# Single-residue variants of a minibinder against a Spirochaetia protein

The target is a fibronectin type III domain-containing protein from Spirochaetia.

Target sequence: MKKAGIAAILLTTFIAACGLKSEGTKLTPIVEGEDAAVGKEYAITLKHVNVYYQSGDTMYIRAEDEDKNGIDIFFTQEQKSKIYNLEPRSNYIYKFKVIKGGKSPDSDLIEVADIEGNIISDSIDVPDTAMRVPFLDGKEGFGKEYTVKAKYRSNTEKDDGTRIAYFSDPDGYQFSLVGTYPEEMHEQVDSLERKEYLVKIKRASELRGGLQGEILEIKPVE

Starting binder: MTEEQIRAGRQLDYWADQLERIVDADDEDTEEKREKIRKLVEKIIKYGKKHGHEDYVKERLEMILH

A model of the two together, with the target as the first chain:
């Protein structure tokens, strides 16, 4: 009994460490708990809204409960590959530690699982042309060329004659592509439809999730 | 930036994302949809002005609504 009970306890503990169990679907305990929620850990099933950048290269998830209460869940560079496996607007079990309760809570990510409790892989499994791929490089990607799938939106001309084209992320992340293009591309860009293209861009900077630079080529998606 | 401005920027990112989804949705251009867009745009502009994010809001709205 005692030896078997210790072994059963250890085995049960080991099995539980391989999965994540949801405590519910509401942020109410954190919102209403305010300061009392600080320092507590929760595992809650929430809708993954998107990944965002805060100034200073801080990254966070916005997740929502069924009542549209939101929480910002900050994650580290080491957790980045796991988070980029998440599909926007899908539900996941988020385990996090509260750093600010109340109406606009903040937290630090501990773990994330699918709705069945399976821990999300650390591996990145996204197409090379996904618009979020350049953001994996961060600032080291400035000056590099990327080919990304992007949905054409519009173009405009600045006062100095510079033409700028705007593209959105077809995968639903809050990323965009804002690129200058030379005069020889004006007719091509004027003929674009509001649909997906493969856009080659030399990255210069970013505007909080915007991929900014020089457009070198625009092709149809095959 | 102050903590208030940083938090406001996060709220603006969220609202801009919601606006983009509404604008990009493959559904009918109803009066209800236009009103939803109008109300959200007004909220984004007002909040951005209040918290020092006017330039960000201008650029972000141009990308979404253009």
């Amino acid at each position: 009994m005692k030896k078997a009970g210790i072994a059963a306890i250890l085995l049960t503990t080991f099995i539980a460490a391989c999965g994540l169990k949801s405590e519910g679907t509401k942020l109410t305990p954190i919102v209403e708990g305010e300061d009392a929620a600080v320092g507590k850990e929760y595992a809650i099933t929430l809708k993954h809204v998107n990944v965002y950048y805060q100034s200073g290269d801080t990254m966070y998830i916005r997740a929502e409960d069924e009542d549209k209460n939101g929480i910002d869940i900050f994650f580290t560079q080491e957790q980045k590959s796991k988070i980029y496996n998440l599909e926007p607007r899908s539900n996941y079990i988020y385990k996090f530690k509260v750093i600010k309760g109340g109406k606009s809570p903040d937290s630090d990510l501990i773990e994330v699982a699918d709705i069945e409790g399976n821990i999300i892989s650390d591996s990145i499994d996204v197409p090379d042309t996904a618009m979020r791929v350049p953001f994996l490089d961060g600032k080291e990607g400035f000056g590099k060329e990327y080919t990304v799938k992007a949905k054409y939106r519009s173009n405009t001309e600045k006062d100095d004659g510079t033409r700028i084209a705007y593209f959105s992320d077809p995968d639903g992340y809050q990323f965009s592509l804002v690129g200058t293009y030379p005069e020889e591309m004006h007719e091509q860009v004027d003929s674009l439809e509001r649909k997906e293209y493969l856009v080659k861009i030399k990255r210069a900077s970013e505007l909080r999730g915007g991929l900014q630079g020089e457009i070198l080529e625009i092709k149809p998606v095959e | 930036m102050t903590e208030e401005q940083i938090r406001a920027g996060r709220q603006l990112d969220y609202w801009a994302d919601q606006l983009e989804r509404i604008v990009d949705a493959d559904d009918e251009d109803t009066e209800e949809k236009r009103e939803k867009i109008r109300k959200l745009v007004e909220k984004i502009i007002k909040y951005g002005k209040k918290h020092g994010h006017e330039d960000y809001v201008k650029e972000r709205l141009e990308m979404i609504l253009h």

Every structure and binding outcome here is a prediction from a modelled interface, not a measurement.

## 1. R10Y

Introduced into the starting binder, R10Y is a large setback for predicted binding. On helix 1, binder R10 forms salt bridges with target D72 and D106, hydrogen-bonds to Q54 and lies against Y60 and F74. The tyrosine variant cannot be placed reliably on the target, so its contacts are unknown. A neutral ring probably cannot stand in for a cation between two carboxylates. The starting design remains the reference for comparison.

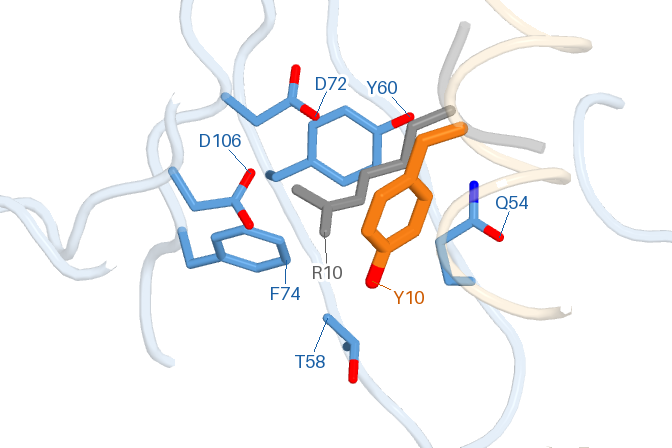
R10Y, with the old side chain in gray, the new one in orange, and target Q54, Y60, D72, F74 and D106 in blue. These views use one predicted model apiece and draw its polar contacts as dashes; some don't hold up in repeat predictions, and the text doesn't count them.

## 2. H66M

With H66M present, the binder's hold on the target is expected to stay about the same. H66, in the binder's terminal loop, only grazes the target strand from R153 to T156, and methionine just brushes R153 and S154. Binder M63 also loses contact with target V178. Neither side chain at position 66 seems engaged enough to matter, and the replacement is not kept.

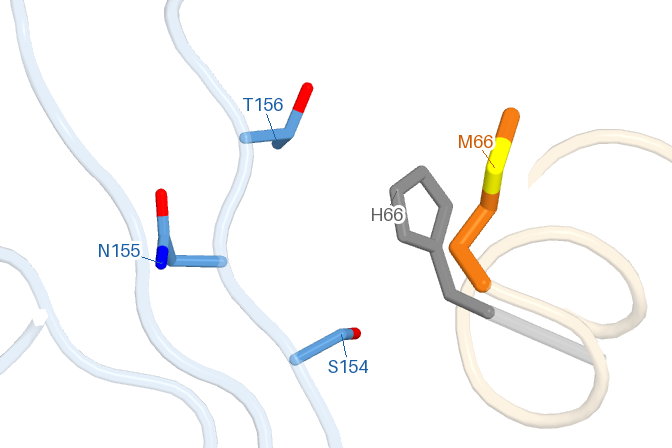
H66M beside target S154, N155 and T156.

## 3. R10E

Due to R10E, the modelled interaction is severely undermined. No dependable binding arrangement emerges for this variant. In the reference, the arginine pairs with target D72 and D106, so a glutamate in its place would presumably turn attraction into repulsion. The reference keeps R10.

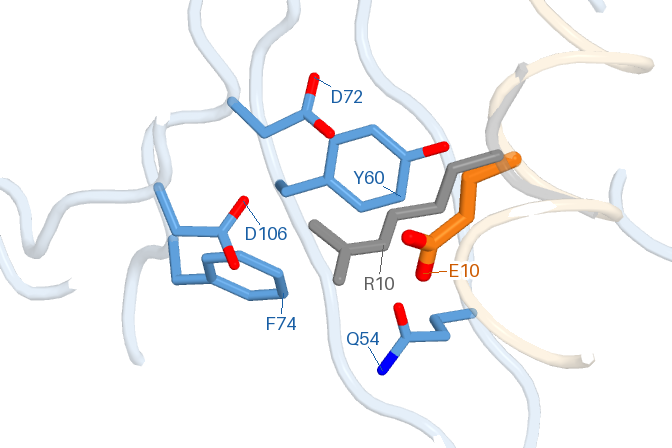
R10E laid onto the reference pose, with target Q54, Y60, D72, F74 and D106.

## 4. R7A

Introduced into helix 1, R7A is a setback for predicted binding. Binder R7 forms a salt bridge with target D106, hydrogen-bonds to the backbone of S104 and rests against K100. Alanine makes no lasting contact. Among other shifts, binder R10 loses its hydrogen bond to target Q54. The contacts of R7 appear to be worth more than the cost of sitting near a positive lysine, and it stays.

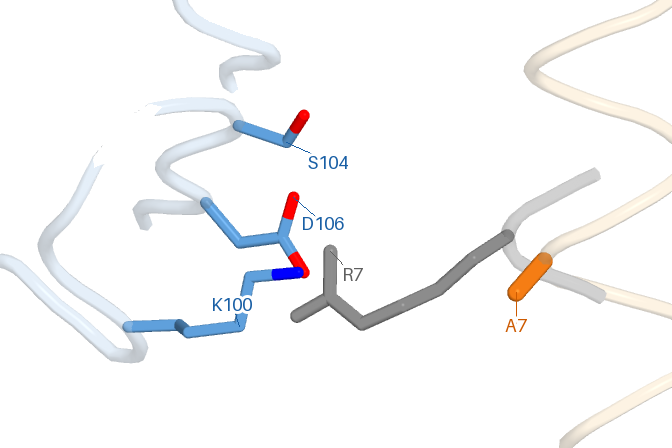
R7A with target K100, S104 and D106.

## 5. R21E

Provided R21E is present, the binder's hold is predicted to loosen. R21, further along helix 1, hydrogen-bonds to the target backbone at V49 and G172 but lies against the like-charged R89. Glutamate gives up those hydrogen bonds for a salt bridge with R89, and binder R10 loses its bond to target Q54. Although the charge pairing looks attractive, an acid here may disturb the surrounding interface more than it helps. The reference is unchanged.

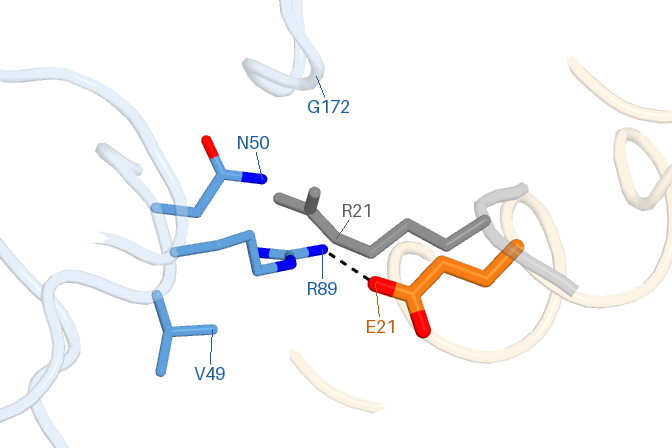
R21E with target V49, N50, R89 and G172.

## 6. R7G

Due to R7G, the computed interaction is undermined. Glycine retains none of the arginine's contacts with target K100, S104 and D106, and the bond from binder R10 to target Q54 disappears again. A new backbone hydrogen bond between binder G9 and target R208 does not compensate. As with alanine, the missing side chain is the likely cause, and glycine may also make the helix less stable. R7 is retained.

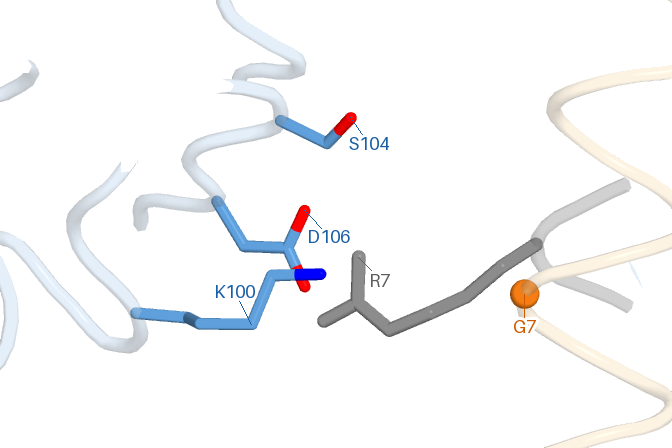
R7G with target K100, S104 and D106.

## 7. D17E

In this binder, D17E is a setback for modelled binding. D17 on helix 1 hydrogen-bonds to target Y52 and fits against Y52 and Q174. Glutamate preserves all of this and adds a salt bridge with target R89, so the contacts do not explain the result. One possibility is that the longer, more flexible side chain fits the site less well. The reference keeps D17.

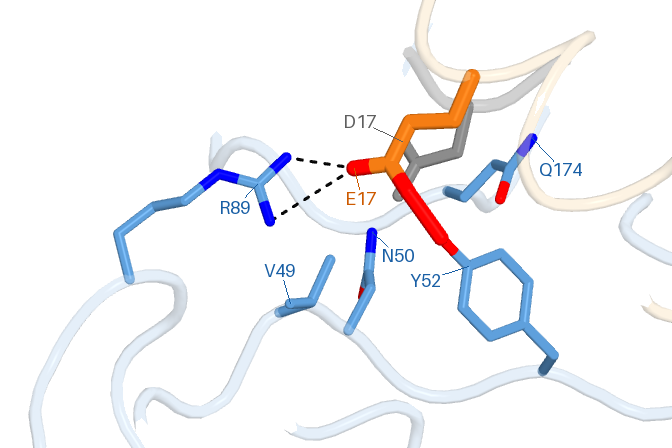
D17E among target N50, Y52, R89 and Q174.

## 8. E28D

With E28D in place, the binder's predicted grip is essentially unchanged. Position 28 lies in a binder loop, where neither acid makes sustained contact with the target. The only contact gained is between binder R21 and target Q174. Shortening a side chain away from the interface, with its charge intact, probably matters little. The replacement is not carried forward.

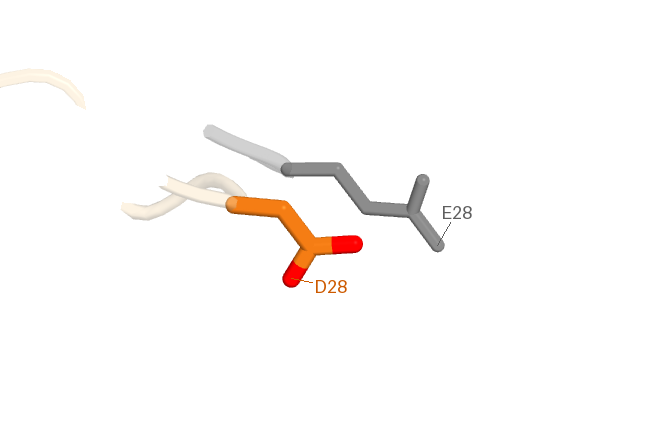
E28D, with no target residue close enough to be drawn.

## 9. E20M

Due to E20M, the predicted interaction is reinforced. E20 on helix 1 only skims target S168, whereas methionine settles against R153, S168 and Q174. Binder R21 gains contact with target Q174, and binder M63 trades target Y166 for S176. A flexible nonpolar side chain can lie along the carbon portions of polar residues, and here it likely covers surface that glutamate leaves unused. This variant becomes the reference.

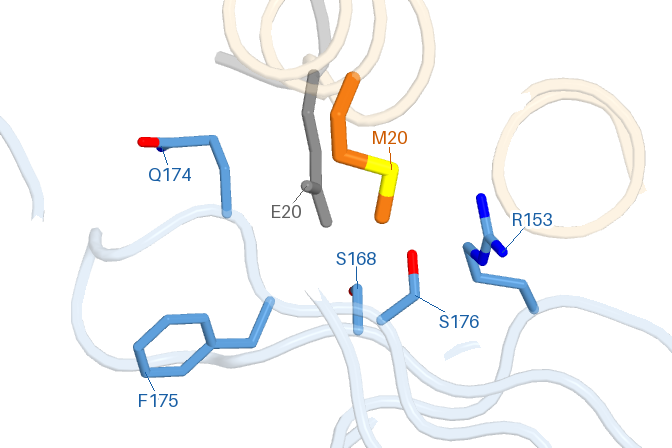
E20M with target R153, S168, Q174, F175 and S176.

## 10. R10K

Introduced into the new reference, R10K is a large setback for predicted binding. Lysine keeps the salt bridge with target D106, touches Y60 and D72 and gains a backbone hydrogen bond with R62. It loses the D72 salt bridge, the Q54 hydrogen bond and the contact with F74. Binder R7 also stops pairing with target D106, and binder Y14 loses its bond to target E64.

Positive charge alone seems insufficient. Arginine's broad, flat guanidinium group can probably reach both acids while lying against the aromatic rings, which lysine's compact amine does not manage. R10 stays.

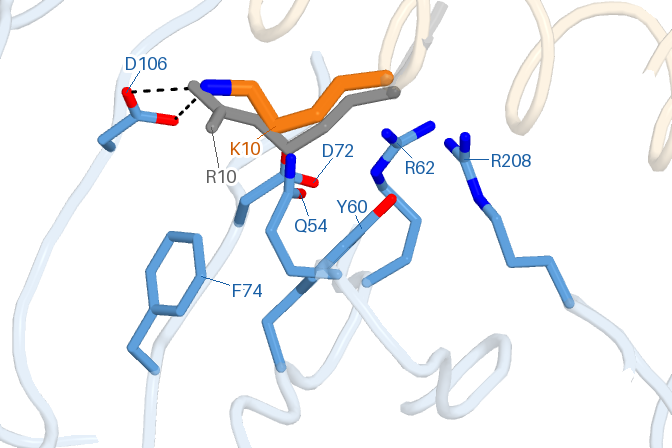
R10K with target Q54, Y60, R62, D72, F74 and D106.

## 11. Y14E

Provided Y14E is present, the binder's hold is expected to loosen. Y14 on helix 1 leans on target R62 and hydrogen-bonds to E64. Glutamate still touches R62 and forms a salt bridge with it, but the bond to E64 is gone. Tyrosine plausibly suits both of these oppositely charged neighbours, while a carboxylate attracts one and may repel the other. The reference keeps Y14.

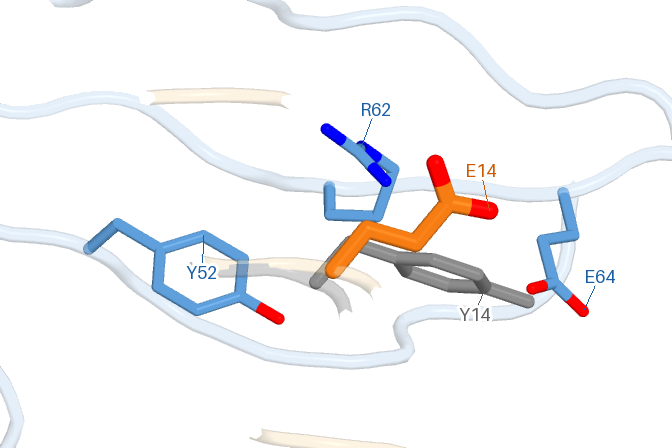
Y14E with target Y52, R62 and E64.

## 12. M63I

Due to M63I, the modelled interaction is reinforced. On helix 3, binder M63 contacts target S176, V178 and L207 and makes a backbone hydrogen bond with R153. Isoleucine exchanges S176 for the aromatic Y166 and keeps the rest. Its branched, less flexible side chain probably fits this hydrophobic patch more snugly. The variant, carrying both E20M and M63I, becomes the reference.

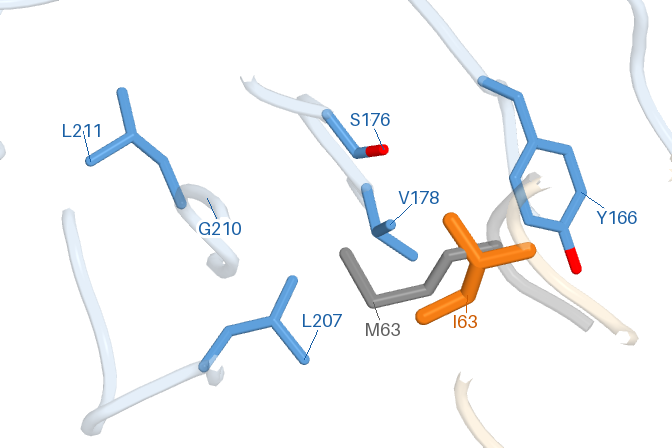
M63I with target Y166, S176, V178 and L207.

## 13. R10Y alongside E20M and M63I

Introduced into this reference, R10Y is a setback for predicted binding, though a smaller one than in the starting design. Tyrosine hydrogen-bonds to target Q54 and sits against Y60 and F74, much as arginine does, but it has no salt bridges with D72 and D106. Binder M20 also loses contact with target R153 and S168.

The two adopted replacements may help the complex tolerate the change, yet aromatic packing apparently cannot make up for the missing charge pairs. R10 is retained.

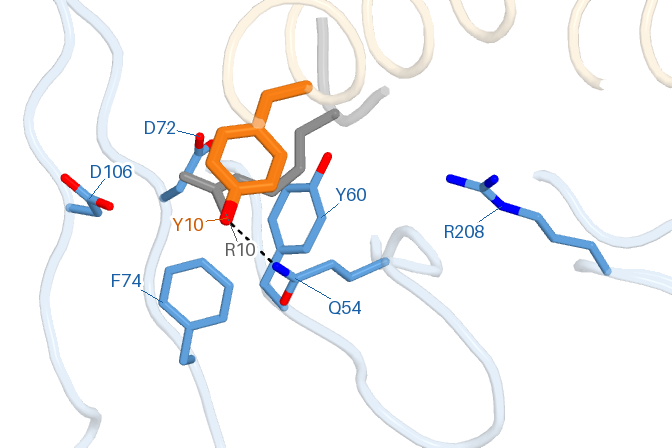
R10Y with target Q54, Y60, D72, F74, D106 and R208.

## 14. D17I

With D17I present, the binder's computed hold loosens. In the current reference, binder D17 hydrogen-bonds to target N50 and Y52. Isoleucine still lies against Y52 and Q174 but can make neither bond. Further along the helix, binder M20 parts from target R153 and S168, and binder D24 loses its salt bridge with target K151. Taken with D17E, this suggests that the site prefers a side chain that is both short and polar. D17 stays.

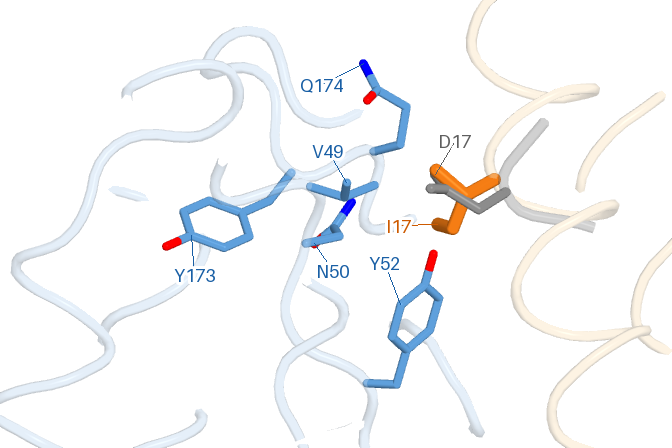
D17I among target V49, N50, Y52, Y173 and Q174.

## 15. R21Y

R21Y leaves the predicted interaction largely undisturbed. In this reference, binder R21 touches target Q174 and sits near R89, without the backbone hydrogen bonds it makes in the starting design. Tyrosine keeps the Q174 contact and removes the like-charge pairing, while binder D13 loses a hydrogen bond to target Y60. Position 21 does not seem to need a positive charge. With no clear gain, the reference is unchanged.

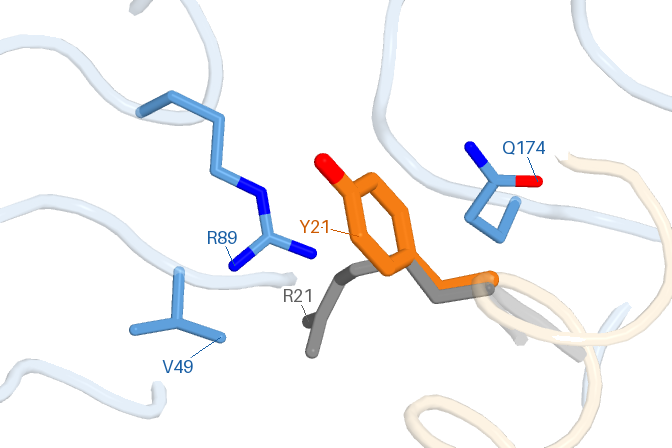
R21Y with target V49, R89 and Q174.

## 16. R21D

Placed in this binder, R21D is a setback for predicted binding. Aspartate forms a salt bridge with target R89, as binder D17 now also does, but position 21 no longer touches target Q174. Binder M20 loses contact with target S168 and Q174, and binder D24 loses its hydrogen bond to S168. As with R21E, pairing an acid with R89 appears to come at the expense of more useful contacts. The replacement is not kept.

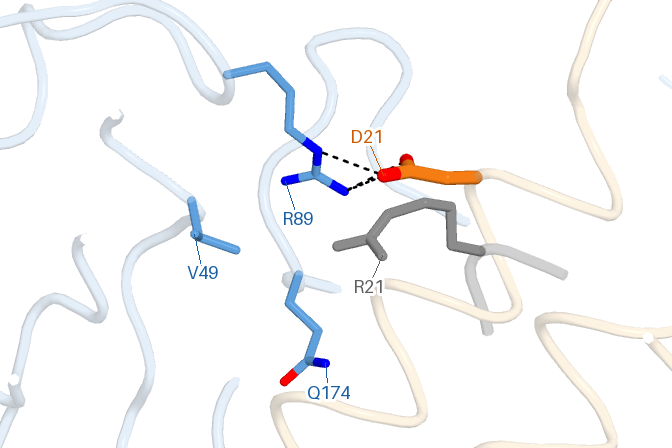
R21D with target V49, R89 and Q174.

## The best design

The best design of the series carries E20M and M63I, and its predicted binding is far better than that of the starting binder. Its interface is modelled with confidence.

Final sequence: MTEEQIRAGRQLDYWADQLMRIVDADDEDTEEKREKIRKLVEKIIKYGKKHGHEDYVKERLEIILH

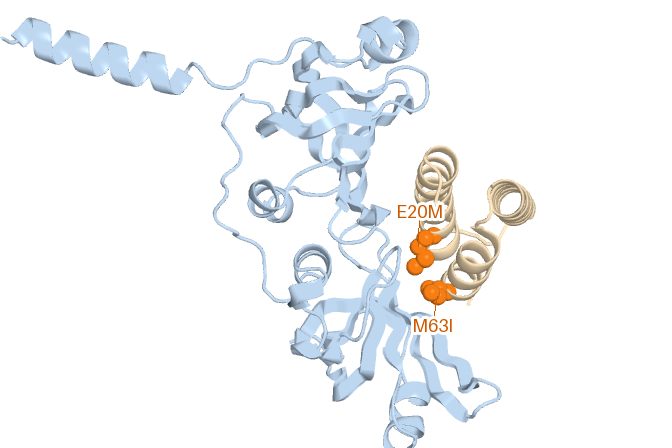
The whole final complex, with the target in pale blue, the binder in pale orange, and the side chains changed by E20M and M63I as orange spheres.

## What this target wants from a binder

The predictions favor an interface carried by helix 1 and anchored by arginine at binder position 10, which pairs with target D72 and D106 while lying against Y60 and F74. Lysine, tyrosine and glutamate all fall short there. Around that anchor, the models prefer arginine at binder position 7 facing target D106, tyrosine at 14 beside target R62 and E64, and a short, hydrogen-bonding aspartate at 17 next to target N50 and Y52.

The predicted gains come from nonpolar side chains that suit the local surface: methionine at binder position 20 against target R153, S168 and Q174, and isoleucine at 63 against target Y166, V178 and L207. In the final model, binder D13 also pairs with target R208, and binder D24 with target K151 and R153, although no variant tests these two positions. The replacements R21Y, E28D and H66M make little predicted difference.

The predictions argue against trimming binder R7 to a small residue, lengthening D17 or making it nonpolar, and placing acids at binder positions 10, 14 or 21. They also caution against judging a replacement by a new salt bridge. Y14E, D17E, R21E and R21D each gain one with a target arginine, and each is predicted to bind less well than its reference.